Substitutions in a nanobody directed at a bacterial cold-shock protein

The site considered here, on a bacterial cold-shock DNA-binding protein, mixes leucine, methionine and tyrosine side chains with acidic groups and lysines. A binder must cover the nonpolar surface without stripping water from charges that it cannot pair. All structures and binding effects described below are computed, and none has been measured.

Target sequence: MMQGKVKWFNNDKGYGFIEYDKLSDIFVHYSAIIKDGYKTLNEGAIVDFKLIETSKGLQAIDVVEQEMTTIK

Starting nanobody sequence: QVQLQESGGGSVQAGGSLKLSCAASGRGLRLLNIGWFRQAPGQDREFVATITRSGSTKYADSVKGRFTISRDNAKNTGYLQMNSLKPEDTAVYYCAALFLTLGPTLTLEKYWGQGTQVTVSS

Co-folded model of the target and the binder:
């Protein structure tokens, strides 16, 4: 299980990218999101994910948004 | 098992140029992305540039237009051309290599080079 930060996610197109350590942007399709209700990701959120390789490149699967950090 | 060979650092006058190189290899690993970070004394390590295996690039705002990252996939080597250097570019430059581990579960692993000093005199 790997961790990254949601760079952006477009609800109309149903996909976005996860930034991994400023070195890579990893594609995420809405169908890979593990969430009750409407499958979306919040920009800037921390996500856990697994990686697969497809003919189109690396993609994130089993994407879980972490709880927001408490602001003090 | 990972080898990162950095070269190309040194001292130049402001306005000058340097080219850094980073050769990266690892048994059982596929090299995906190469990047540079830098660290000046008393400061945090800062992102400079990255290039993907397919050639897509990203730069920190502070170097955009002056630095160019490139790579030779056949040699597993990345290059950072640094033009119009300023004293503010003085730092230790670290190559970062992002590898894909090949096994039952794919993971991304980042490895750092030893660093190369770049010094820009006014």
């Amino acid at each position: 299980m790997m961790q990254g930060k949601v760079k952006w996610f477009n609800n109309d197109k149903g996909y976005g990218f996860i930034e991994y350590d400023k070195l890579s942007d990893i594609f995420v399709h809405y169908s890979a999101i593990i969430k009750d209700g409407y499958k979306t990701l919040n920009e800037g959120a921390i996500v856990d994910f697994k990686l697969i390789e497809t003919s189109k490149g690396l993609q994130a699967i089993d994407v879980v948004e972490q709880e927001m950090t408490t602001i003090k | 098992q990972v080898q990162l060979q950095e070269s190309g650092g040194g001292s130049v006058q402001a306005g000058g140029s340097l080219k850094l190189s980073c050769a990266a290899s690892g048994r059982g690993l596929r090299l995906l992305n190469i990047g540079w970070f830098r660290q000046a004394p008393g400061q945090d390590r800062e992102f400079v540039a990255t290039i993907t295996r397919s050639g897509s690039t990203k730069y920190a705002d502070s170097v955009k237009g002056r630095f160019t990252i490139s790579r030779d996939n056949a040699k597993n080597t990345g290059y950072l051309q640094m033009n119009s250097l300023k004293p503010e570019d003085t730092a230790v430059y670290y190559c970062a290599a992002l590898f894909l581990t090949l096994g039952p579960t794919l993971t991304l692993e980042k490895y750092w080079g030893q660093g190369t000093q770049v010094t820009v005199s006014s």

Residues are numbered sequentially along each chain, without an antibody numbering scheme. Each mutant is made from, and compared with, the parent sequence, meaning the best design up to that point.

The first mutant has asparagine in place of Arg30 and threonine in place of Leu106, which together push predicted binding downward. In the parent, Arg30 of CDR1 forms a salt bridge with target Glu53, and Leu106 of CDR3 lies against target Leu51, Ile52 and Glu53. The mutant cannot be placed reliably on the target, so the loss of charge and the loss of nonpolar surface remain equally plausible causes.

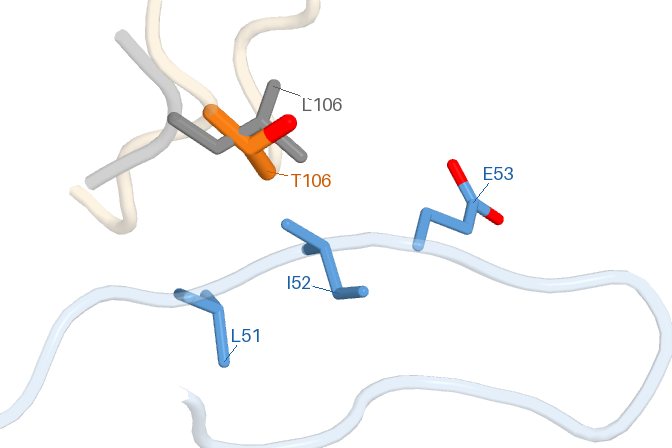
Threonine in place of Leu106 beside target Leu51, Ile52 and Glu53, with the old side chain gray, the new one orange and the target residues blue. These views use one predicted model apiece and draw its polar contacts as dashes; the text counts only contacts that most of the models share.

A binder bearing valine in place of Thr107 and arginine in place of Lys110 is predicted to hold the target better than the parent. At position 107 of CDR3, both side chains only graze target Met2. Arg110 preserves the lysine's salt bridge to target Asp21 and its contact with Leu23, while binder Leu108 now reaches target Ile26. The broader guanidinium group may suit the aspartate, although neither substitution is tested alone. Both are carried forward.

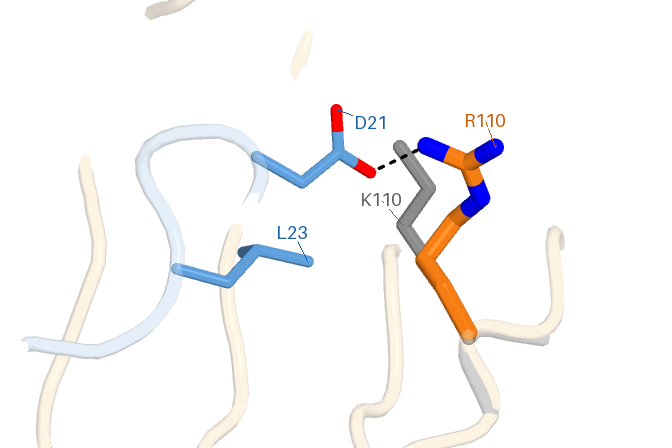
Arginine in place of Lys110, with target Asp21 and Leu23.

With isoleucine in place of both Leu100 and Leu108, the nanobody is modelled as a far looser binder. In the parent, Leu100 rests on target Leu58, while Leu108 lies against target Met2, Tyr20, Ile26 and Leu51 and makes a backbone hydrogen bond to Tyr20. No dependable complex emerges for the mutant. Isoleucine is just as nonpolar but branches closer to the backbone, which suggests that shape matters at one or both positions.

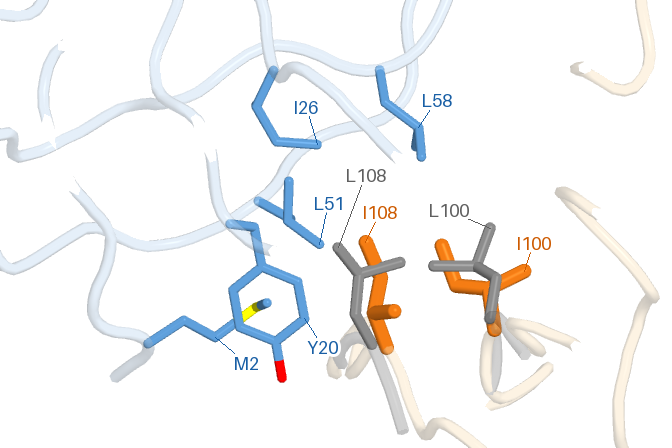
Isoleucine in place of Leu108 and Leu100, with target Met2, Tyr20, Ile26, Leu51 and Leu58.

The next mutant combines arginine in place of Leu29, glutamate in place of Leu32, serine in place of Thr52 and arginine in place of Thr105. Its predicted affinity rises far above that of the parent. Glu32 of CDR1 settles against target Leu58, which the leucine only brushed. Arg105 now skims target Met1, and positions 29 and 52 still make no lasting contact. Elsewhere, binder Asn33 closes against target Leu23 and Ser24, and binder Thr50 gains a hydrogen bond to the Leu23 backbone, although Leu108 loses target Ile26. The binder may simply sit better, but no single substitution can be credited. All four enter the parent sequence.

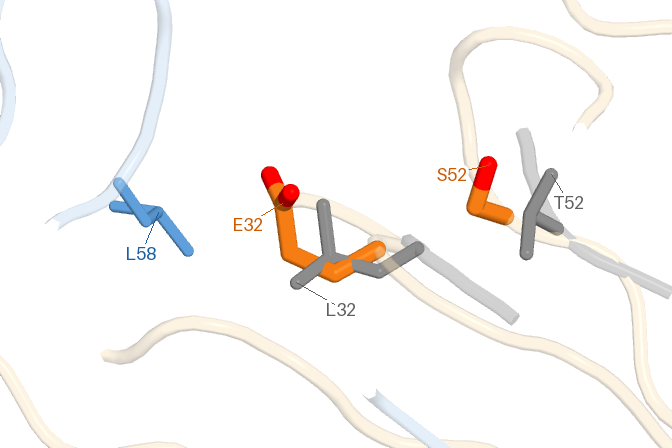
Glutamate in place of Leu32 and serine in place of Thr52, with target Leu58.

Leucine in place of Arg53 and glycine in place of Ser54 seem not to matter for predicted binding. The leucine gives up a salt bridge from CDR2 to target Glu53, and position 54 has no persistent contact before or after. The bridge may be dispensable because binder Arg30 also pairs with that glutamate. The parent is retained.

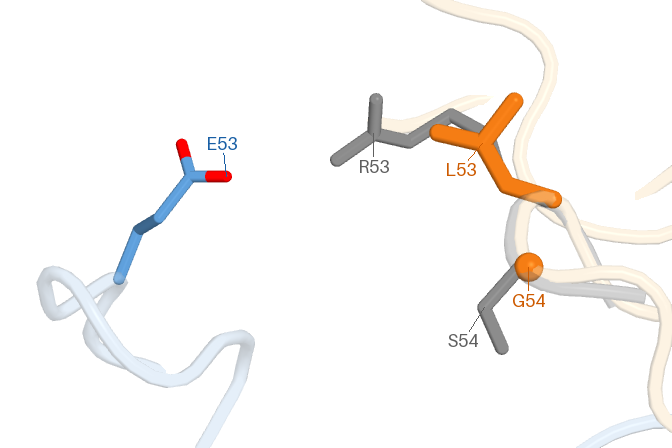
Leucine in place of Arg53 and glycine in place of Ser54, with target Glu53.

Leucine in place of Thr50, together with isoleucine in place of Leu98, pushes computed binding sharply downward. Leu50 still touches target Leu23 but has no hydroxyl to bond to its backbone. Ile98 keeps the CDR3 contacts with target Tyr20 and Leu23, yet binder Glu32 draws away from target Leu58, and Asn33 loses its close fit to Leu23 and Ser24. Either substitution could be disturbing the seating around Leu23.

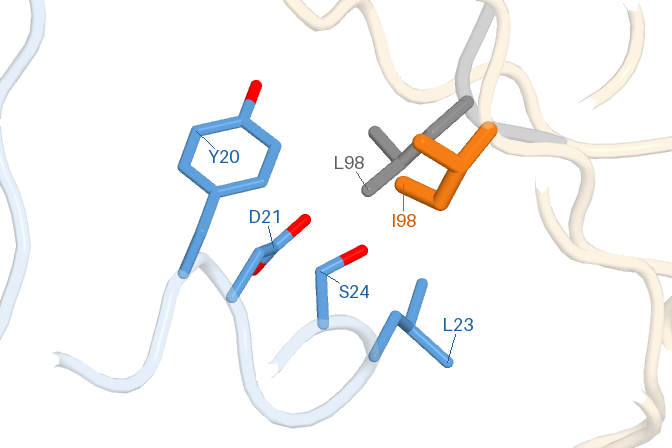
Isoleucine in place of Leu98, with target Tyr20, Asp21, Leu23 and Ser24.

A binder with tyrosine in place of Arg30, aspartate in place of Thr50, valine in place of Leu98 and glutamate in place of Leu106 is expected to bind far worse than the parent. Its position on the target is uncertain. It removes a salt bridge to target Glu53, shortens a side chain facing target Tyr20, and introduces acids beside the nonpolar Leu23 and Leu51, where burying a charge is likely to be costly.

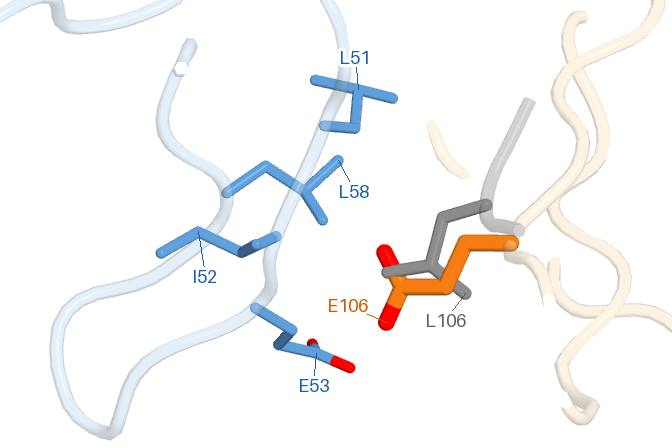
Glutamate in place of Leu106, laid onto the earlier design's pose, with target Leu51, Ile52, Glu53 and Leu58.

Proline in place of Asn33 and valine in place of Leu106 give a much looser binder in the model. Proline still meets target Leu23 but loses the asparagine's hydrogen bonds to that residue's backbone and to Ser24. The shorter valine reaches only target Leu51. Although binder Leu98 gains contact with target Asp21, other contacts lapse: framework Phe47 with target Lys22, Arg110 with target Leu23, and the salt bridge from Lys58 to target Asp25. The disturbance thus appears to spread across the interface.

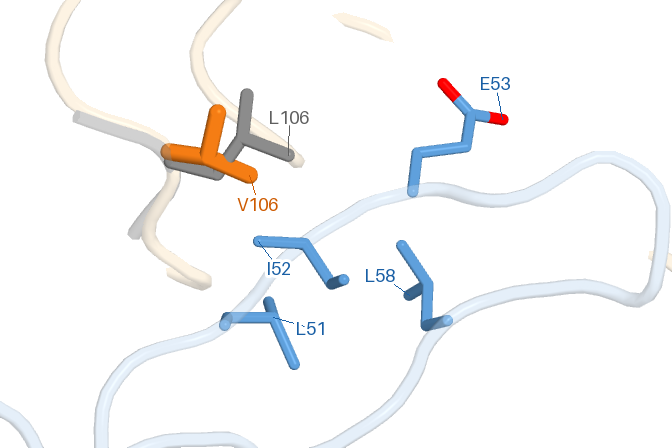
Valine in place of Leu106, with target Leu51, Ile52, Glu53 and Leu58.

With valine in place of Lys58, proline in place of Leu98, and glycine in place of both Leu100 and Leu108, predicted affinity sinks below that of the parent. Lys58 of CDR2 had paired with target Glu19 and Asp25, despite the nearby positive charge of target Lys7. The mutant adopts a different pose, with Val58 lying along target Tyr20 to Leu23 and the three altered CDR3 positions disengaged. This new arrangement apparently does not make up for what is lost.

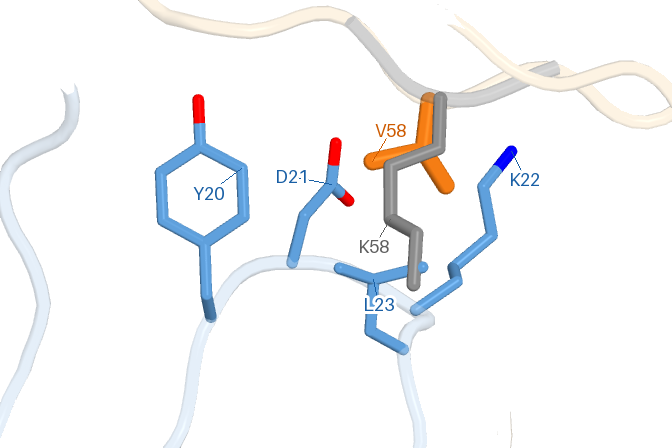
Valine in place of Lys58, with the old binder laid onto the new pose beside target Tyr20, Asp21, Lys22 and Leu23.

Tyrosine in place of Gly35 and arginine in place of Leu108 seem to hurt predicted binding severely. Gly35 lies at the fringe of target Leu23, where a ring may find no room, and the arginine brings a charge to the nonpolar patch of target Met2, Tyr20 and Leu51. Both explanations are inferences, since the complex cannot be modelled with confidence.

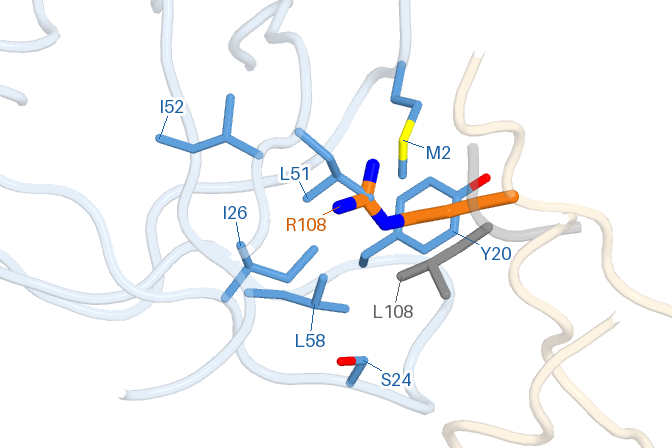
Arginine in place of Leu108, laid onto the earlier design's pose, with target Met2, Tyr20, Ile26 and Leu51.

Glutamate in place of Leu106, paired with histidine in place of Arg110, drives computed binding far downward. No trustworthy binding geometry results. The glutamate would sit near the like charge of target Glu53, and histidine, shorter than arginine and mostly neutral, is a poor replacement in the salt bridge to target Asp21.

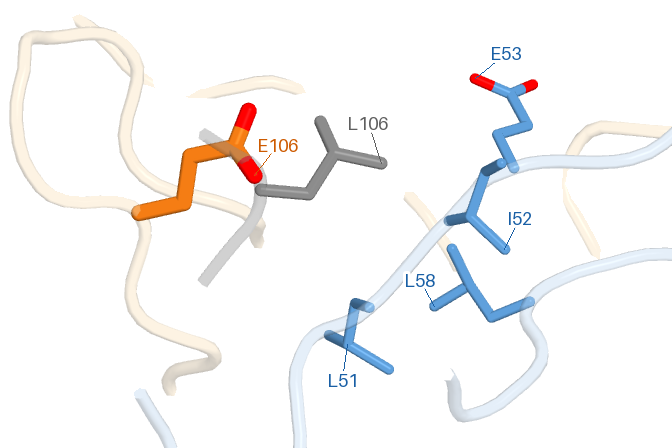
Glutamate in place of Leu106, with target Leu51, Ile52, Glu53 and Leu58.

The binder bearing alanine in place of Arg30, serine in place of Gly35, isoleucine in place of Leu98 and asparagine in place of Leu108 is predicted to attach far less well than the parent. Its placement is unresolved. Asparagine is close to leucine in size but would present a polar amide to target Met2 and Leu51. The missing partner for target Glu53 and the altered shapes beside target Leu23 may also contribute.

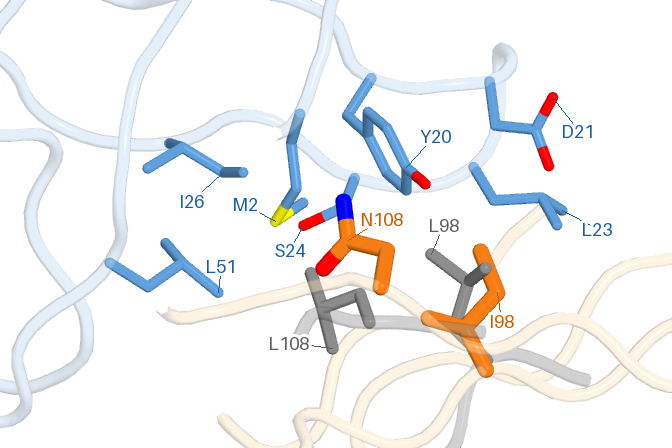
Asparagine in place of Leu108 and isoleucine in place of Leu98, laid onto the earlier design's pose, with target Met2, Tyr20, Leu23 and Leu51.

Leucine in place of Asn33 and valine in place of Leu108 yield what is computed to be a far weaker binder. The leucine side chain cannot supply hydrogen bonds to target Leu23 and Ser24, and valine may be too short to span target Met2, Tyr20 and Leu51. Without a credible structure, neither idea can be checked.

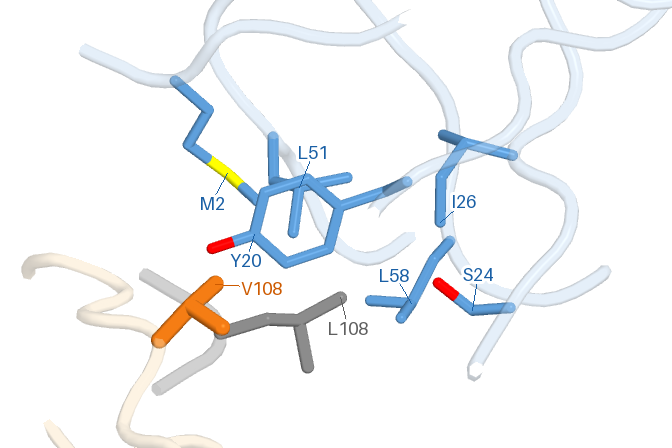
Valine in place of Leu108, with target Met2, Tyr20, Ile26 and Leu51.

Another mutant has serine in place of both Thr50 and Arg53, isoleucine in place of Leu100 and methionine in place of Leu106. Its predicted affinity falls far below that of the parent. Ser50 stays against target Leu23 but loses the hydrogen bond, and Met106 retains target Glu53 while leaving Leu51 and Ile52. Ile100 still meets target Leu58, and binder Lys58 gains a hydrogen bond to the backbone of target Lys22. Ser53 forfeits a salt bridge whose loss was tolerated earlier, so positions 50 and 106 are the likelier causes.

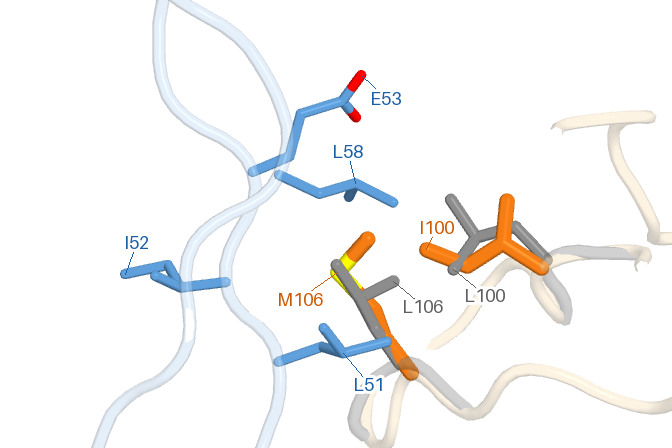
Methionine in place of Leu106 and isoleucine in place of Leu100, with target Leu51, Ile52, Glu53 and Leu58.

Tyrosine in place of Leu98 and asparagine in place of Leu106 appear very damaging to predicted binding. The model finds no convincing arrangement. The ring may crowd target Tyr20 and Leu23, while the amide would cover target Leu51 and Ile52 poorly.

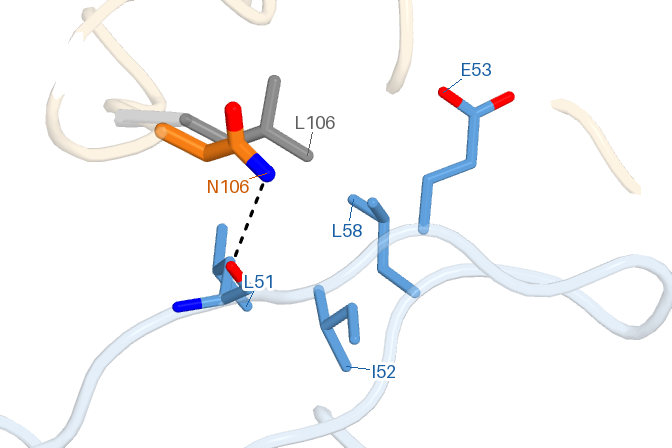
Asparagine in place of Leu106, with target Leu51, Ile52, Glu53 and Leu58.

Tyrosine in place of both Leu98 and Leu106 sends computed binding steeply downward. The pose is again indeterminate. An aromatic ring facing target Leu51 and Ile52 brings no rescue, though the tyrosine at position 98, shared with the preceding mutant, could account for both results.

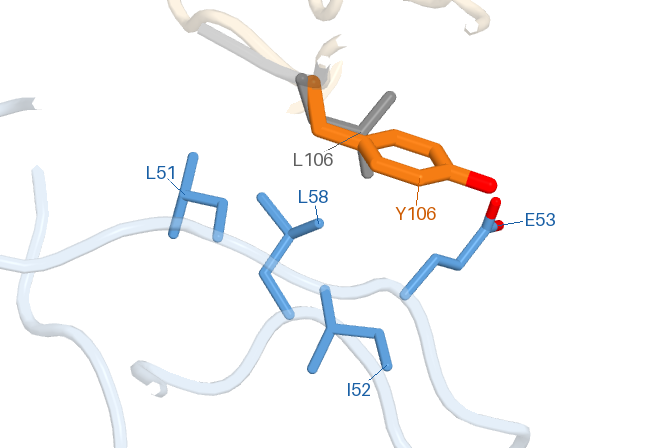
Tyrosine in place of Leu106, with target Leu51, Ile52, Glu53 and Leu58.

A binder with asparagine in place of Arg30, serine in place of Leu98, and glycine in place of both Leu100 and Leu106 is expected to hold the target far more weakly. It has no well-defined position on the site. The substitutions remove a charge facing target Glu53 and side chains covering target Tyr20, Leu23, Leu51 and Leu58, and the glycines probably loosen CDR3 as well.

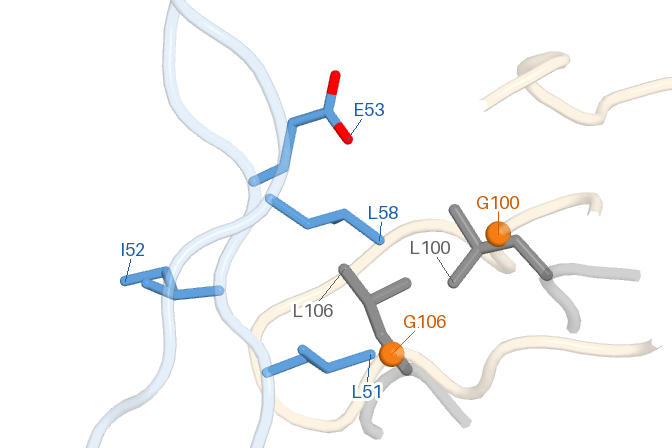
Glycine in place of Leu106 and Leu100, with target Leu51, Ile52, Glu53 and Leu58.

The best design is therefore the fourth mutant, which adds Arg29, Glu32, Ser52 and Arg105 to the earlier Val107 and Arg110. It is predicted to bind far better than the starting nanobody, and its interface is modelled with moderate confidence.

Final sequence: QVQLQESGGGSVQAGGSLKLSCAASGRGRRLENIGWFRQAPGQDREFVATISRSGSTKYADSVKGRFTISRDNAKNTGYLQMNSLKPEDTAVYYCAALFLTLGPRLVLERYWGQGTQVTVSS

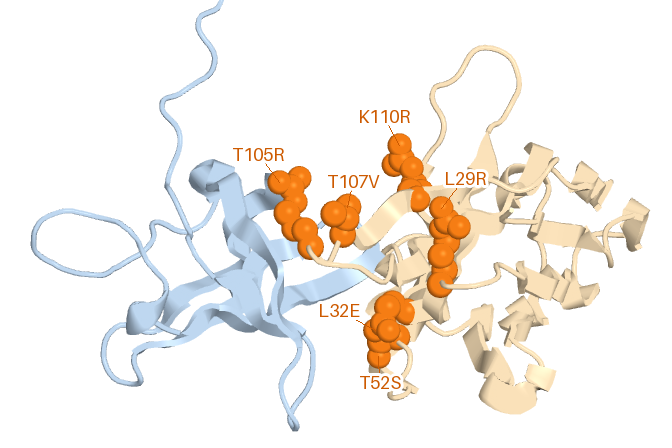
The final complex, with the target pale blue, the binder pale orange and the side chains that differ from the start as orange spheres.

The predictions favor a binder that encloses target Leu23 with Phe37, Ala96 and Leu98, and that offers hydrogen bonds to its backbone from Asn33 and Thr50. They also favor leucine at binder positions 100, 106 and 108, covering target Leu58, Leu51 and Ile52, and Met2 and Tyr20, respectively. Around this core, the favored design sets Arg110 against target Asp21, Arg30 against target Glu53, and Lys58 against target Glu19 and Asp25, whereas binder positions 53 and 54 appear more tolerant. The predictions argue against polar, charged, shortened or aromatic replacements for the contacting CDR3 leucines, and even mutants containing isoleucine or methionine there fare poorly. Because every mutant carries several substitutions, these preferences are better supported as a pattern than at any one position.